Researcher: A lone tryptophan sits among the helices of this site on Chlamydia holo-[acyl-carrier-protein] synthase, with other aromatic rings and charged side chains for company.

The target sequence is: MFGIGTDIIEIDRIRRAYHTYGDRFLNKIFTKGEQAYCFSKSDPYASLAVRFAAKEAVSKALGTGIGKSLKWKEIEISRGTQHPQVSVPESLLALLEVKRILLSMSHCREYATAVAIAEVTNSSK

The starting minibinder, 63 residues long, is: MSEEERKRIEELAREALADAREYLKTGKTKGISGSELFFRVLDLVGEVENKELIKQAQELLDD

Co-folded model of the target and the binder:
């Protein structure tokens, strides 16, 4: 295990940004699959916020941040059978020698948070 | 808010917009994450409700 990242965000920041900027905001950050899933929920903003926090946590665990190397939409958060799954470009994982990424997410009424762990391929070095 | 406060926030918003554009071109920031810089832009622009600054923030979202 070589990288860990965490993030926390107020759900209302997501709500206000969507209210002000509409689909431009959503399309910058979220895949169409993520948008479809989140808006199927009774509280779409909590689901969006936790996915935003997850993308931030993943980027921190990988050591890249969000930017030229890794954009928000290149990270996709989806449902797994027991825990959320994360997809990032395979070429980036190979470049960084990352074996897999583990992710946990949670929210309460006002906040969403996530933790990501990047497990490296050659941890003995 | 006072005229002085509004002018100060607009200055901060313009600085944040410039920094965000540079980040999206280079991948570099000055000690904060790109996403924190991104939401700083959206928060500051939303606080002053200046139509030109809103348009600039929207253009950032299109890039």

Modeller: Structures and outcomes here are computed rather than measured, with each binding change reflecting how a structure prediction model rates the interface. At the start, the binder's second helix sets Phe38, Phe39 and Leu42 around target Phe25, its third lies along target Tyr21, Arg24 and Lys28, and its first reaches target Ile66. Each round mutates the parent, the best binder so far.

Researcher: Round one makes Q58Y and D63N. Binder Gln58, in helix three, rests on target Arg24, while the terminal Asp63 grazes target Lys28. How does the variant bind compared with the parent?

Modeller: It is predicted to bind more tightly and becomes the parent. Tyr58 contacts both target Tyr21 and Arg24, while Asn63 stays peripheral. Binder Gly46 gains a backbone hydrogen bond to target Tyr21, though Phe38 leaves target Ile29. The broad ring plausibly helps, but neither mutation is tested alone.

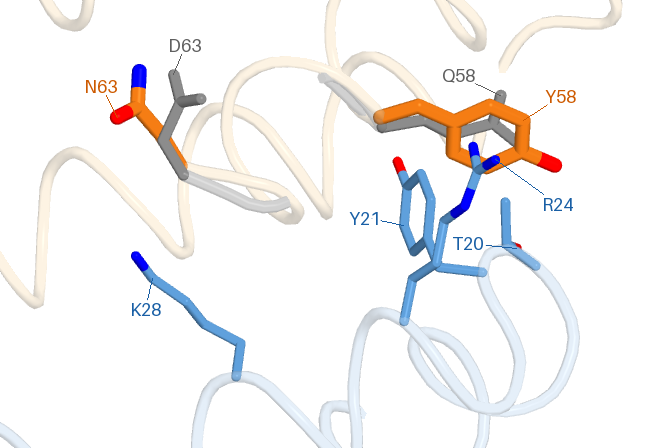
Q58Y and D63N near target Tyr21, Arg24 and Lys28, with old side chains gray, new ones orange and target residues blue. These views use one predicted model apiece and draw its polar contacts as dashes; a bond that most other predictions lack is treated as absent in the text.

Researcher: Binder Phe39, in helix two, contacts target Ile9, Arg13, Ile14, Phe25 and Phe52. If I introduce F39M, does binding go down?

Modeller: No, predicted binding goes up, and Met39 is kept. It retains those partners except Ile9, and binder Ser35 now meets target Phe52. A flexible methionine may fit this largely hydrophobic pocket more comfortably than a rigid ring.

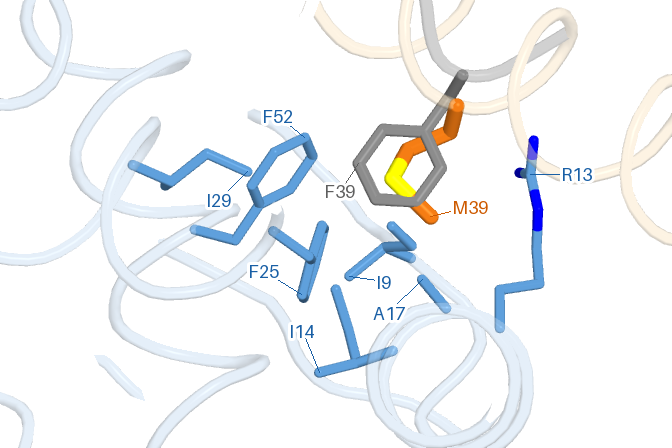
F39M among target Ile9, Arg13, Ile14, Phe25 and Phe52.

Researcher: In helix two, Gly34 grazes target Glu56, Ser35 hydrogen-bonds to it, and Met39 occupies the pocket. What is the net effect of G34Y, S35N and M39F?

Modeller: A large predicted loss, so the parent stays. Tyr34 reaches target Ile66 and Trp72, but Asn35 lacks serine's hydrogen bonds. Binder Tyr23 loses its bond to target Ile66, and salt bridges to target Arg13 and Arg16 disappear. Lost polar contacts and the return of phenylalanine may both contribute.

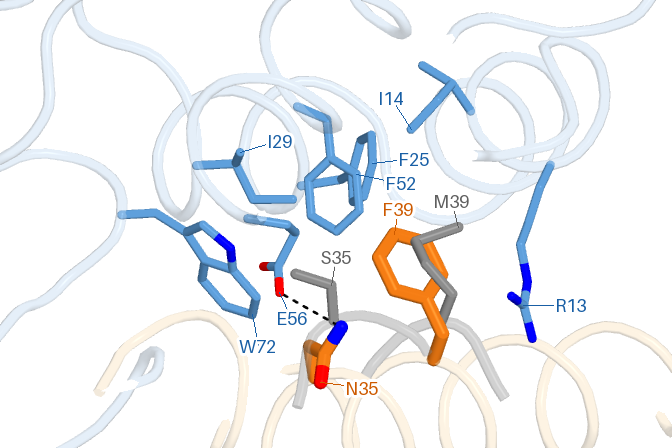
M39F and S35N with target Arg13, Phe25, Phe52 and Glu56.

Researcher: Binder Leu60, in helix three, only brushes target Lys28. Up, down or flat: how does L60I affect binding?

Modeller: Flat, by the prediction, and it is not kept. Isoleucine makes the same glancing contact, so the side chain's branching probably matters little here.

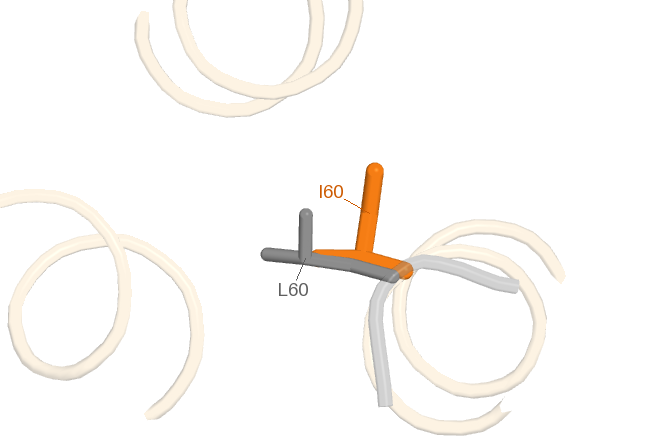
L60I, with no target residue close enough to draw.

Researcher: Binder Lys25, in helix one, skims target Lys68, Met39 sits in the pocket, and Tyr58 spans target Tyr21 and Arg24. True or false: with K25R, M39F and Y58E, it no longer binds as well as the parent.

Modeller: True, it is predicted to bind far less well and is set aside. Arg25 has no stable contact, and Phe39 touches the same residues as methionine. Glu58 forms a salt bridge with target Arg24 but gives up Tyr21. The charge pair apparently cannot offset losing both tyrosine and methionine.

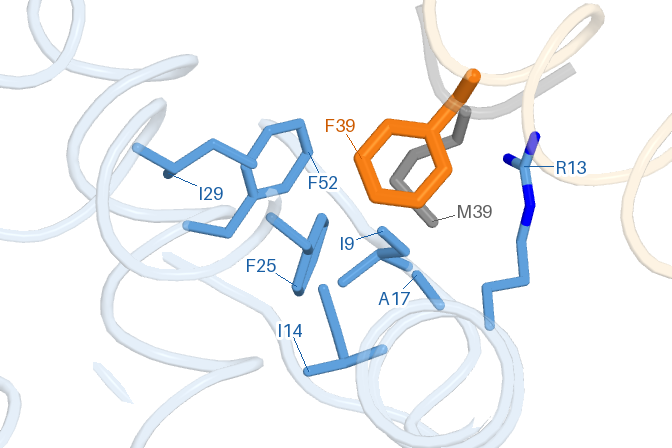
M39F beside target Arg13, Ile14, Phe25 and Phe52.

Researcher: Binder Leu24, in helix one, leans on target Trp72. Describe how L24D binds relative to the parent.

Modeller: It is expected to bind about equally well, so the parent stands. Asp24 merely grazes target Lys68. Binder Ser35 trades target Phe52 for Ile66, Phe38 leaves target Trp72, and Glu36 loses its salt bridge to target Arg13. The contacts do not explain why this costs so little.

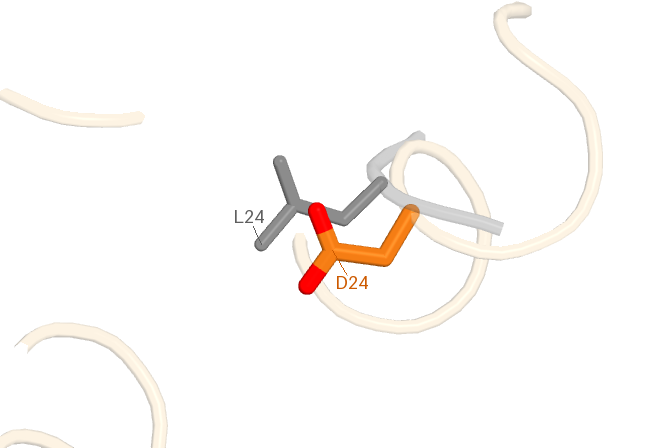
L24D, with the old binder laid onto the new pose and no target residue near enough to draw.

Researcher: Binder Ser33, in the loop before helix two, lies against target Glu56. Does binding go down with S33H?

Modeller: Yes, computed binding drops, and serine stays. Histidine finds no lasting contact, which suggests that a small side chain sits better beside that glutamate.

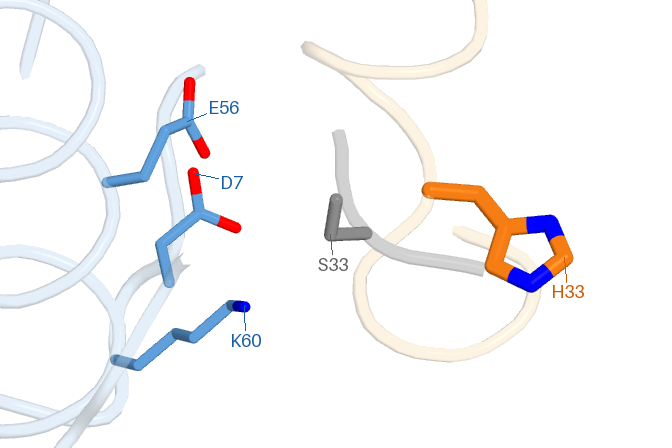
S33H near target Asp7, Glu56 and Lys60.

Researcher: In helix three, Tyr58 covers target Tyr21 and Arg24, Leu61 touches both plus target Phe25 and Lys28, and Asp62 pairs with Arg24. What is the net effect of Y58Q, L61E and D62N?

Modeller: A large loss in modelled binding, and none is retained. The variant cannot be placed reliably, so its contacts are unknown. Removing a ring, charging a hydrophobic position and neutralizing a salt bridge partner together probably undermine this helix's hold.

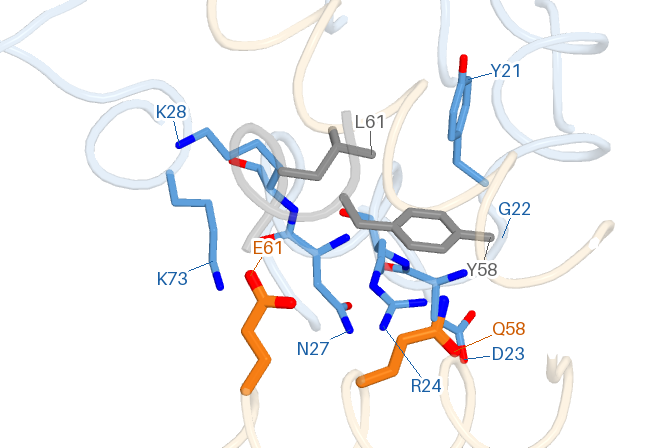
L61E and Y58Q laid onto the earlier design's pose, near target Tyr21, Arg24 and Lys28.

Researcher: In the same helix, Lys55 has no regular partner, while Leu61 touches target Tyr21, Arg24, Phe25 and Lys28. Up, down or flat for K55A with L61I?

Modeller: Flat in the prediction, leaving the parent unchanged. Ala55 is also unengaged. Ile61 loses target Phe25 but keeps the others and adds a backbone hydrogen bond to target Lys28, perhaps an even trade.

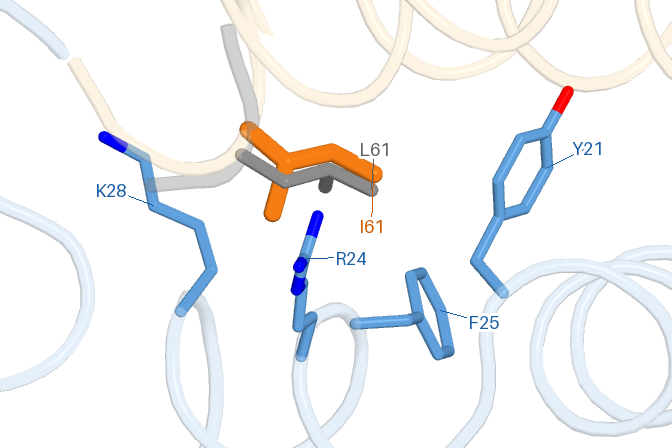
L61I against target Tyr21, Arg24, Phe25 and Lys28.

Researcher: Binder Ser35 hydrogen-bonds to target Glu56 and touches target Phe52. True or false: S35K binds less well than the parent.

Modeller: False, it is predicted to bind about as well, though it is not adopted. Lys35 forms a salt bridge with target Asp7 and lies along target Phe52, Glu56 and Trp72, while binder Phe38 leaves that tryptophan. The new charge pair may compensate for serine's hydrogen bonds.

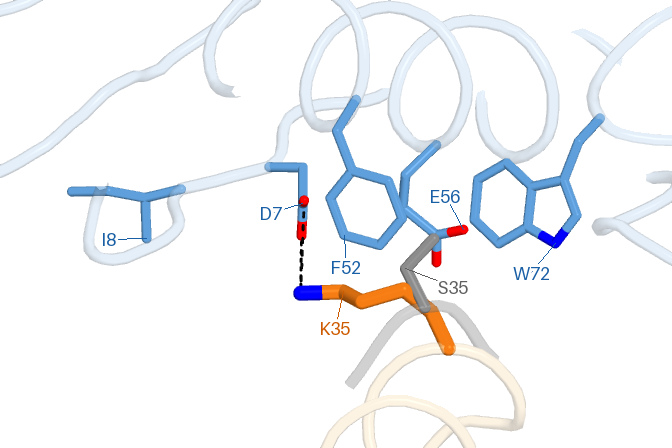
S35K with target Asp7, Phe52, Glu56 and Trp72.

Researcher: In helix two, Gly34 just reaches target Glu56, and Phe38 nestles against target Lys28, Ile29 and Trp72. How does G34A with F38H compare with the parent?

Modeller: It is predicted to bind much more weakly and is dropped. No dependable bound arrangement emerges. Histidine may be too polar for that patch, or alanine may crowd a tight spot, and this round cannot separate the two.

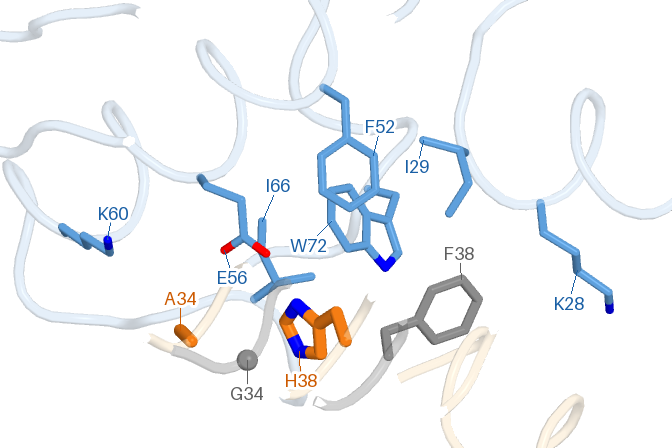
F38H and G34A near target Lys28, Ile29, Glu56 and Trp72.

Researcher: Binder Asp43, in helix two, forms salt bridges with target Arg13 and Arg16. If I introduce D43Y, does binding fall?

Modeller: Yes, it falls in the prediction, so aspartate remains. Tyrosine hardly engages either arginine. Binder Glu47 picks up target Arg16, but binder Glu36 and Met39 both lose target Arg13. This positive patch seems to prefer a carboxylate to a neutral ring.

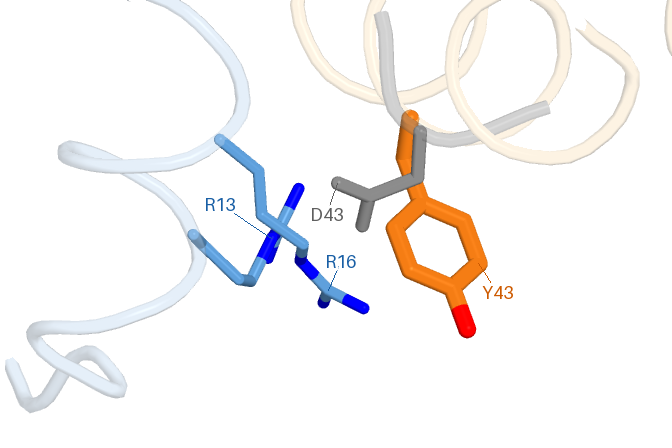
D43Y beside target Arg13 and Arg16.

Researcher: In helix one, Glu22 has no consistent contact, and Tyr23 rests on target Ile66 and hydrogen-bonds to its backbone. Binder Leu61 meets target Tyr21, Arg24, Phe25 and Lys28. What is the net effect of E22V, Y23F and L61I?

Modeller: A net gain in predicted binding, and all three enter the parent. Val22 remains unengaged, while Phe23 loses the hydrogen bond and only skims target Ile66 and Gly67. Ile61 again exchanges target Phe25 for a backbone bond to target Lys28, and binder Phe38 gains that phenylalanine. L61I was neutral alongside K55A, so it cannot simply take the credit, and the contacts leave the cause unclear.

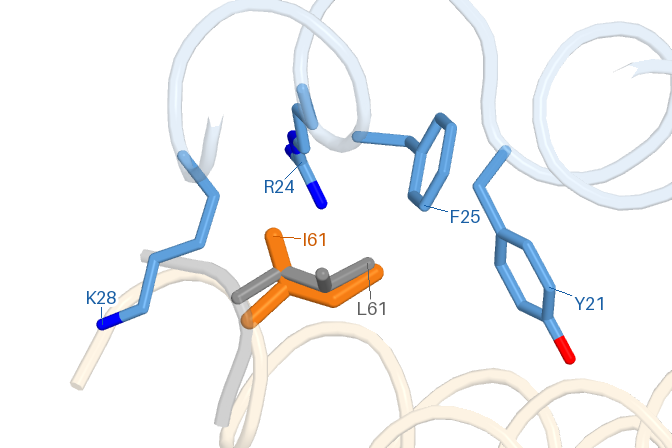
L61I among target Tyr21, Arg24, Phe25 and Lys28.

Researcher: Binder Ser33 now hydrogen-bonds to target Glu56, and Tyr58 still spans target Tyr21 and Arg24. Up, down or flat for S33F with Y58Q?

Modeller: Sharply down, as modelled, so neither is kept. Phe33 makes no steady contact, Gln58 holds only target Arg24, and binder Phe38 loses target Phe25 and Trp72. Both mutations remove contacts, so they may share the cost.

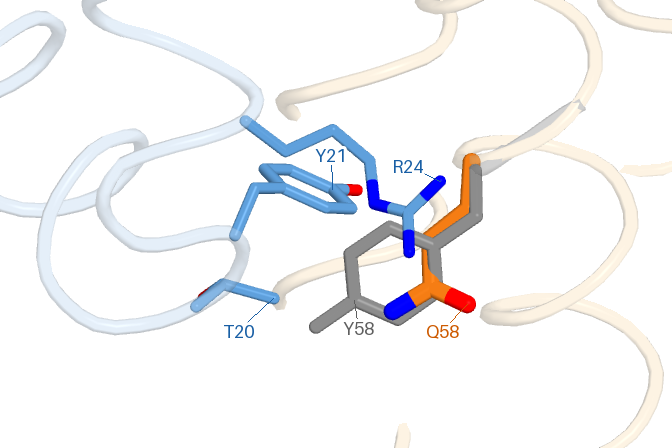
Y58Q beside target Thr20, Tyr21 and Arg24.

Researcher: Binder Phe23 skims target Ile66 and Gly67, Val41 in helix two brushes target Tyr21, and Tyr58 lies on target Tyr21 and Arg24. True or false: F23T, V41W and Y58E together weaken binding.

Modeller: True, predicted binding is far weaker, and the parent stays. There is no trustworthy pose to inspect. Tryptophan may be too bulky at position 41, and glutamate lacks tyrosine's broad packing surface.

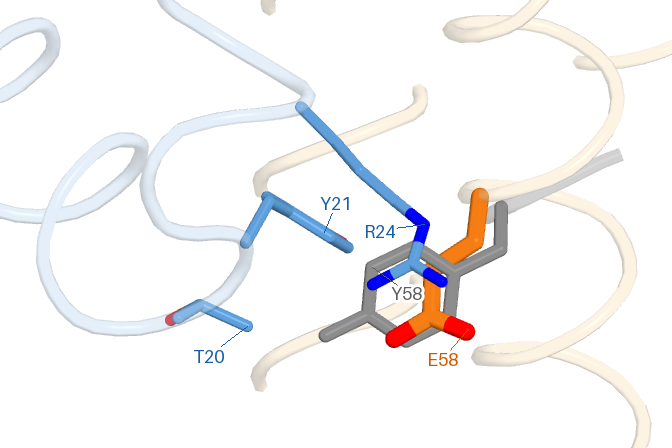
Y58E near target Thr20, Tyr21 and Arg24.

Researcher: Take F23L, S33T and Y58L, replacing the binder residues that skim target Ile66, bond to target Glu56, and cover target Tyr21 and Arg24. How does that variant bind against the parent?

Modeller: More weakly, the prediction says, and it is not carried forward. Leu58 keeps both partners, but Leu23 and Thr33 have no stable contacts, and binder Phe38 loses target Phe25 and Trp72. A hydroxyl alone seems insufficient to preserve serine's bond, although the loss cannot be pinned on one mutation.

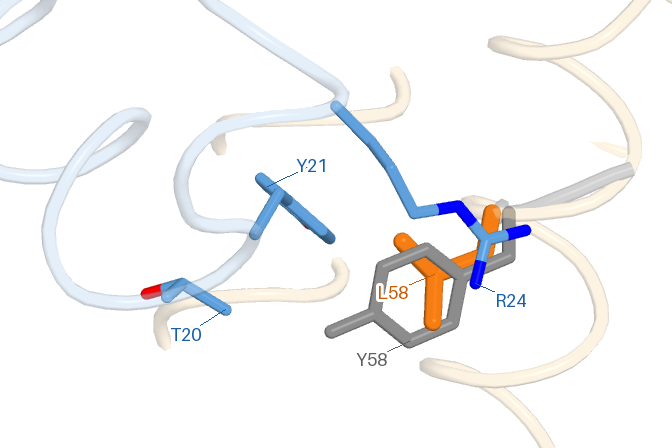
Y58L with target Thr20, Tyr21 and Arg24.

Researcher: Binder Phe23, Arg40 and Leu60, one in each helix, lightly touch target Ile66, Arg13 and Lys28, respectively. Does binding go down with F23V, R40N and L60K?

Modeller: Yes, computed binding drops steeply, so the parent is retained. No reliable pose results, and such faint original contacts do not explain why. The mutations might disturb the binder's own fold.

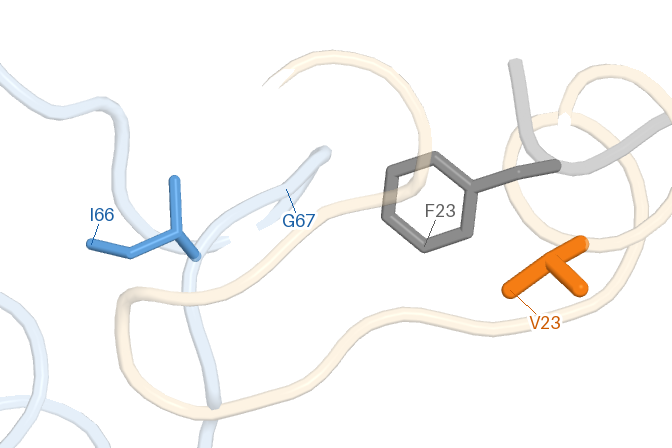
F23V laid onto the earlier design's pose, near target Ile66 and Gly67.

Researcher: Binder Val41 grazes target Tyr21, and Ala57, in helix three, sits against it. What is the net effect of V41T and A57I?

Modeller: A large predicted loss, and both are discarded. Thr41 disengages, while Ile57 still touches that tyrosine. Binder Phe23 gains target Ile66 and Trp72, but Gly46 loses its backbone bond to target Tyr21 and Tyr58 leaves target Arg24. Isoleucine may wedge the surfaces apart, though threonine's polarity could also matter.

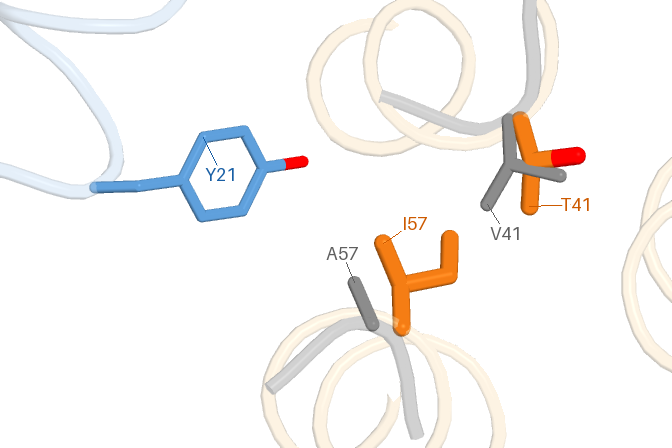
A57I and V41T around target Tyr21.

Researcher: Binder Met39 currently contacts target Arg13, Phe25 and Phe52. Up, down or flat for M39W?

Modeller: Down, by the prediction, so methionine stays. Tryptophan adds target Ile9, Ile14 and Ala17, but binder Ser33 loses its bond to target Glu56, Ser35 leaves target Trp72, and Glu36 loses its salt bridge to target Arg13. As with phenylalanine, a rigid ring may fill the pocket at the expense of the surrounding fit.

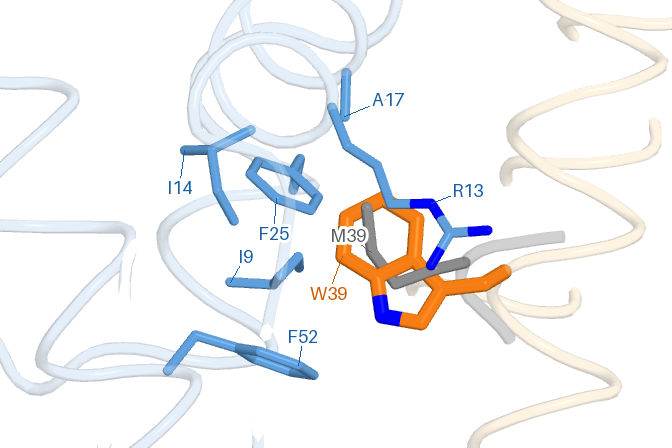
M39W among target Ile9, Arg13, Ile14, Ala17, Phe25 and Phe52.

Researcher: Which design is best overall?

Modeller: The one from round thirteen, carrying E22V, Y23F, F39M, Q58Y, L61I and D63N. It is predicted to bind far better than the start, with a confidently modelled interface.

Its sequence is: MSEEERKRIEELAREALADARVFLKTGKTKGISGSELFMRVLDLVGEVENKELIKQAYELIDN

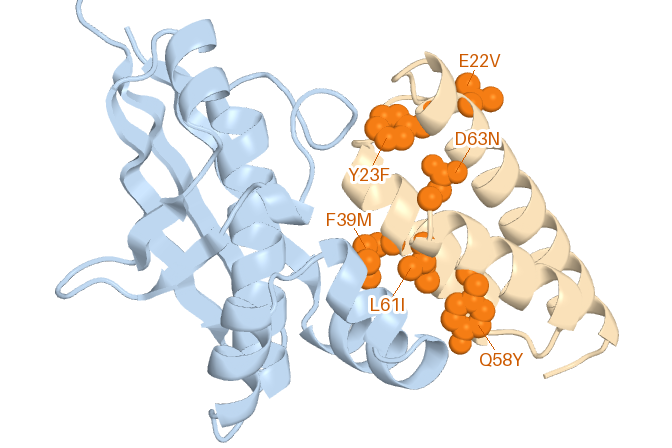
The whole final complex, with the target pale blue, the binder pale orange and side chains that differ from the start as orange spheres.

Researcher: What does this target want from a binder?

Modeller: The predictions favor a hydrophobic center on helix two, with Phe38 against target Phe25 and Trp72, flexible Met39 against target Phe25 and Phe52, and Leu42 against target Tyr21 and Phe25. Around it they favor polar partners: small Ser33 and Ser35 for target Glu56, with lysine tolerated at 35, and acidic Glu36 and Asp43 for target Arg13.

Target Tyr21 gathers the binder's Gly46 backbone, small Ala57, aromatic Tyr58 and a leucine or isoleucine at 61, while binder Asp62 pairs with target Arg24. Those preferences are less certain, since they rest on contacts and combined mutations.

The predictions most directly disfavor large rings at binder position 39, histidine at 33 and tyrosine in place of the acid at 43. Combinations that put polar residues at 38 or 61, add bulk at 34, 41 or 57, or remove Tyr58 also fare poorly.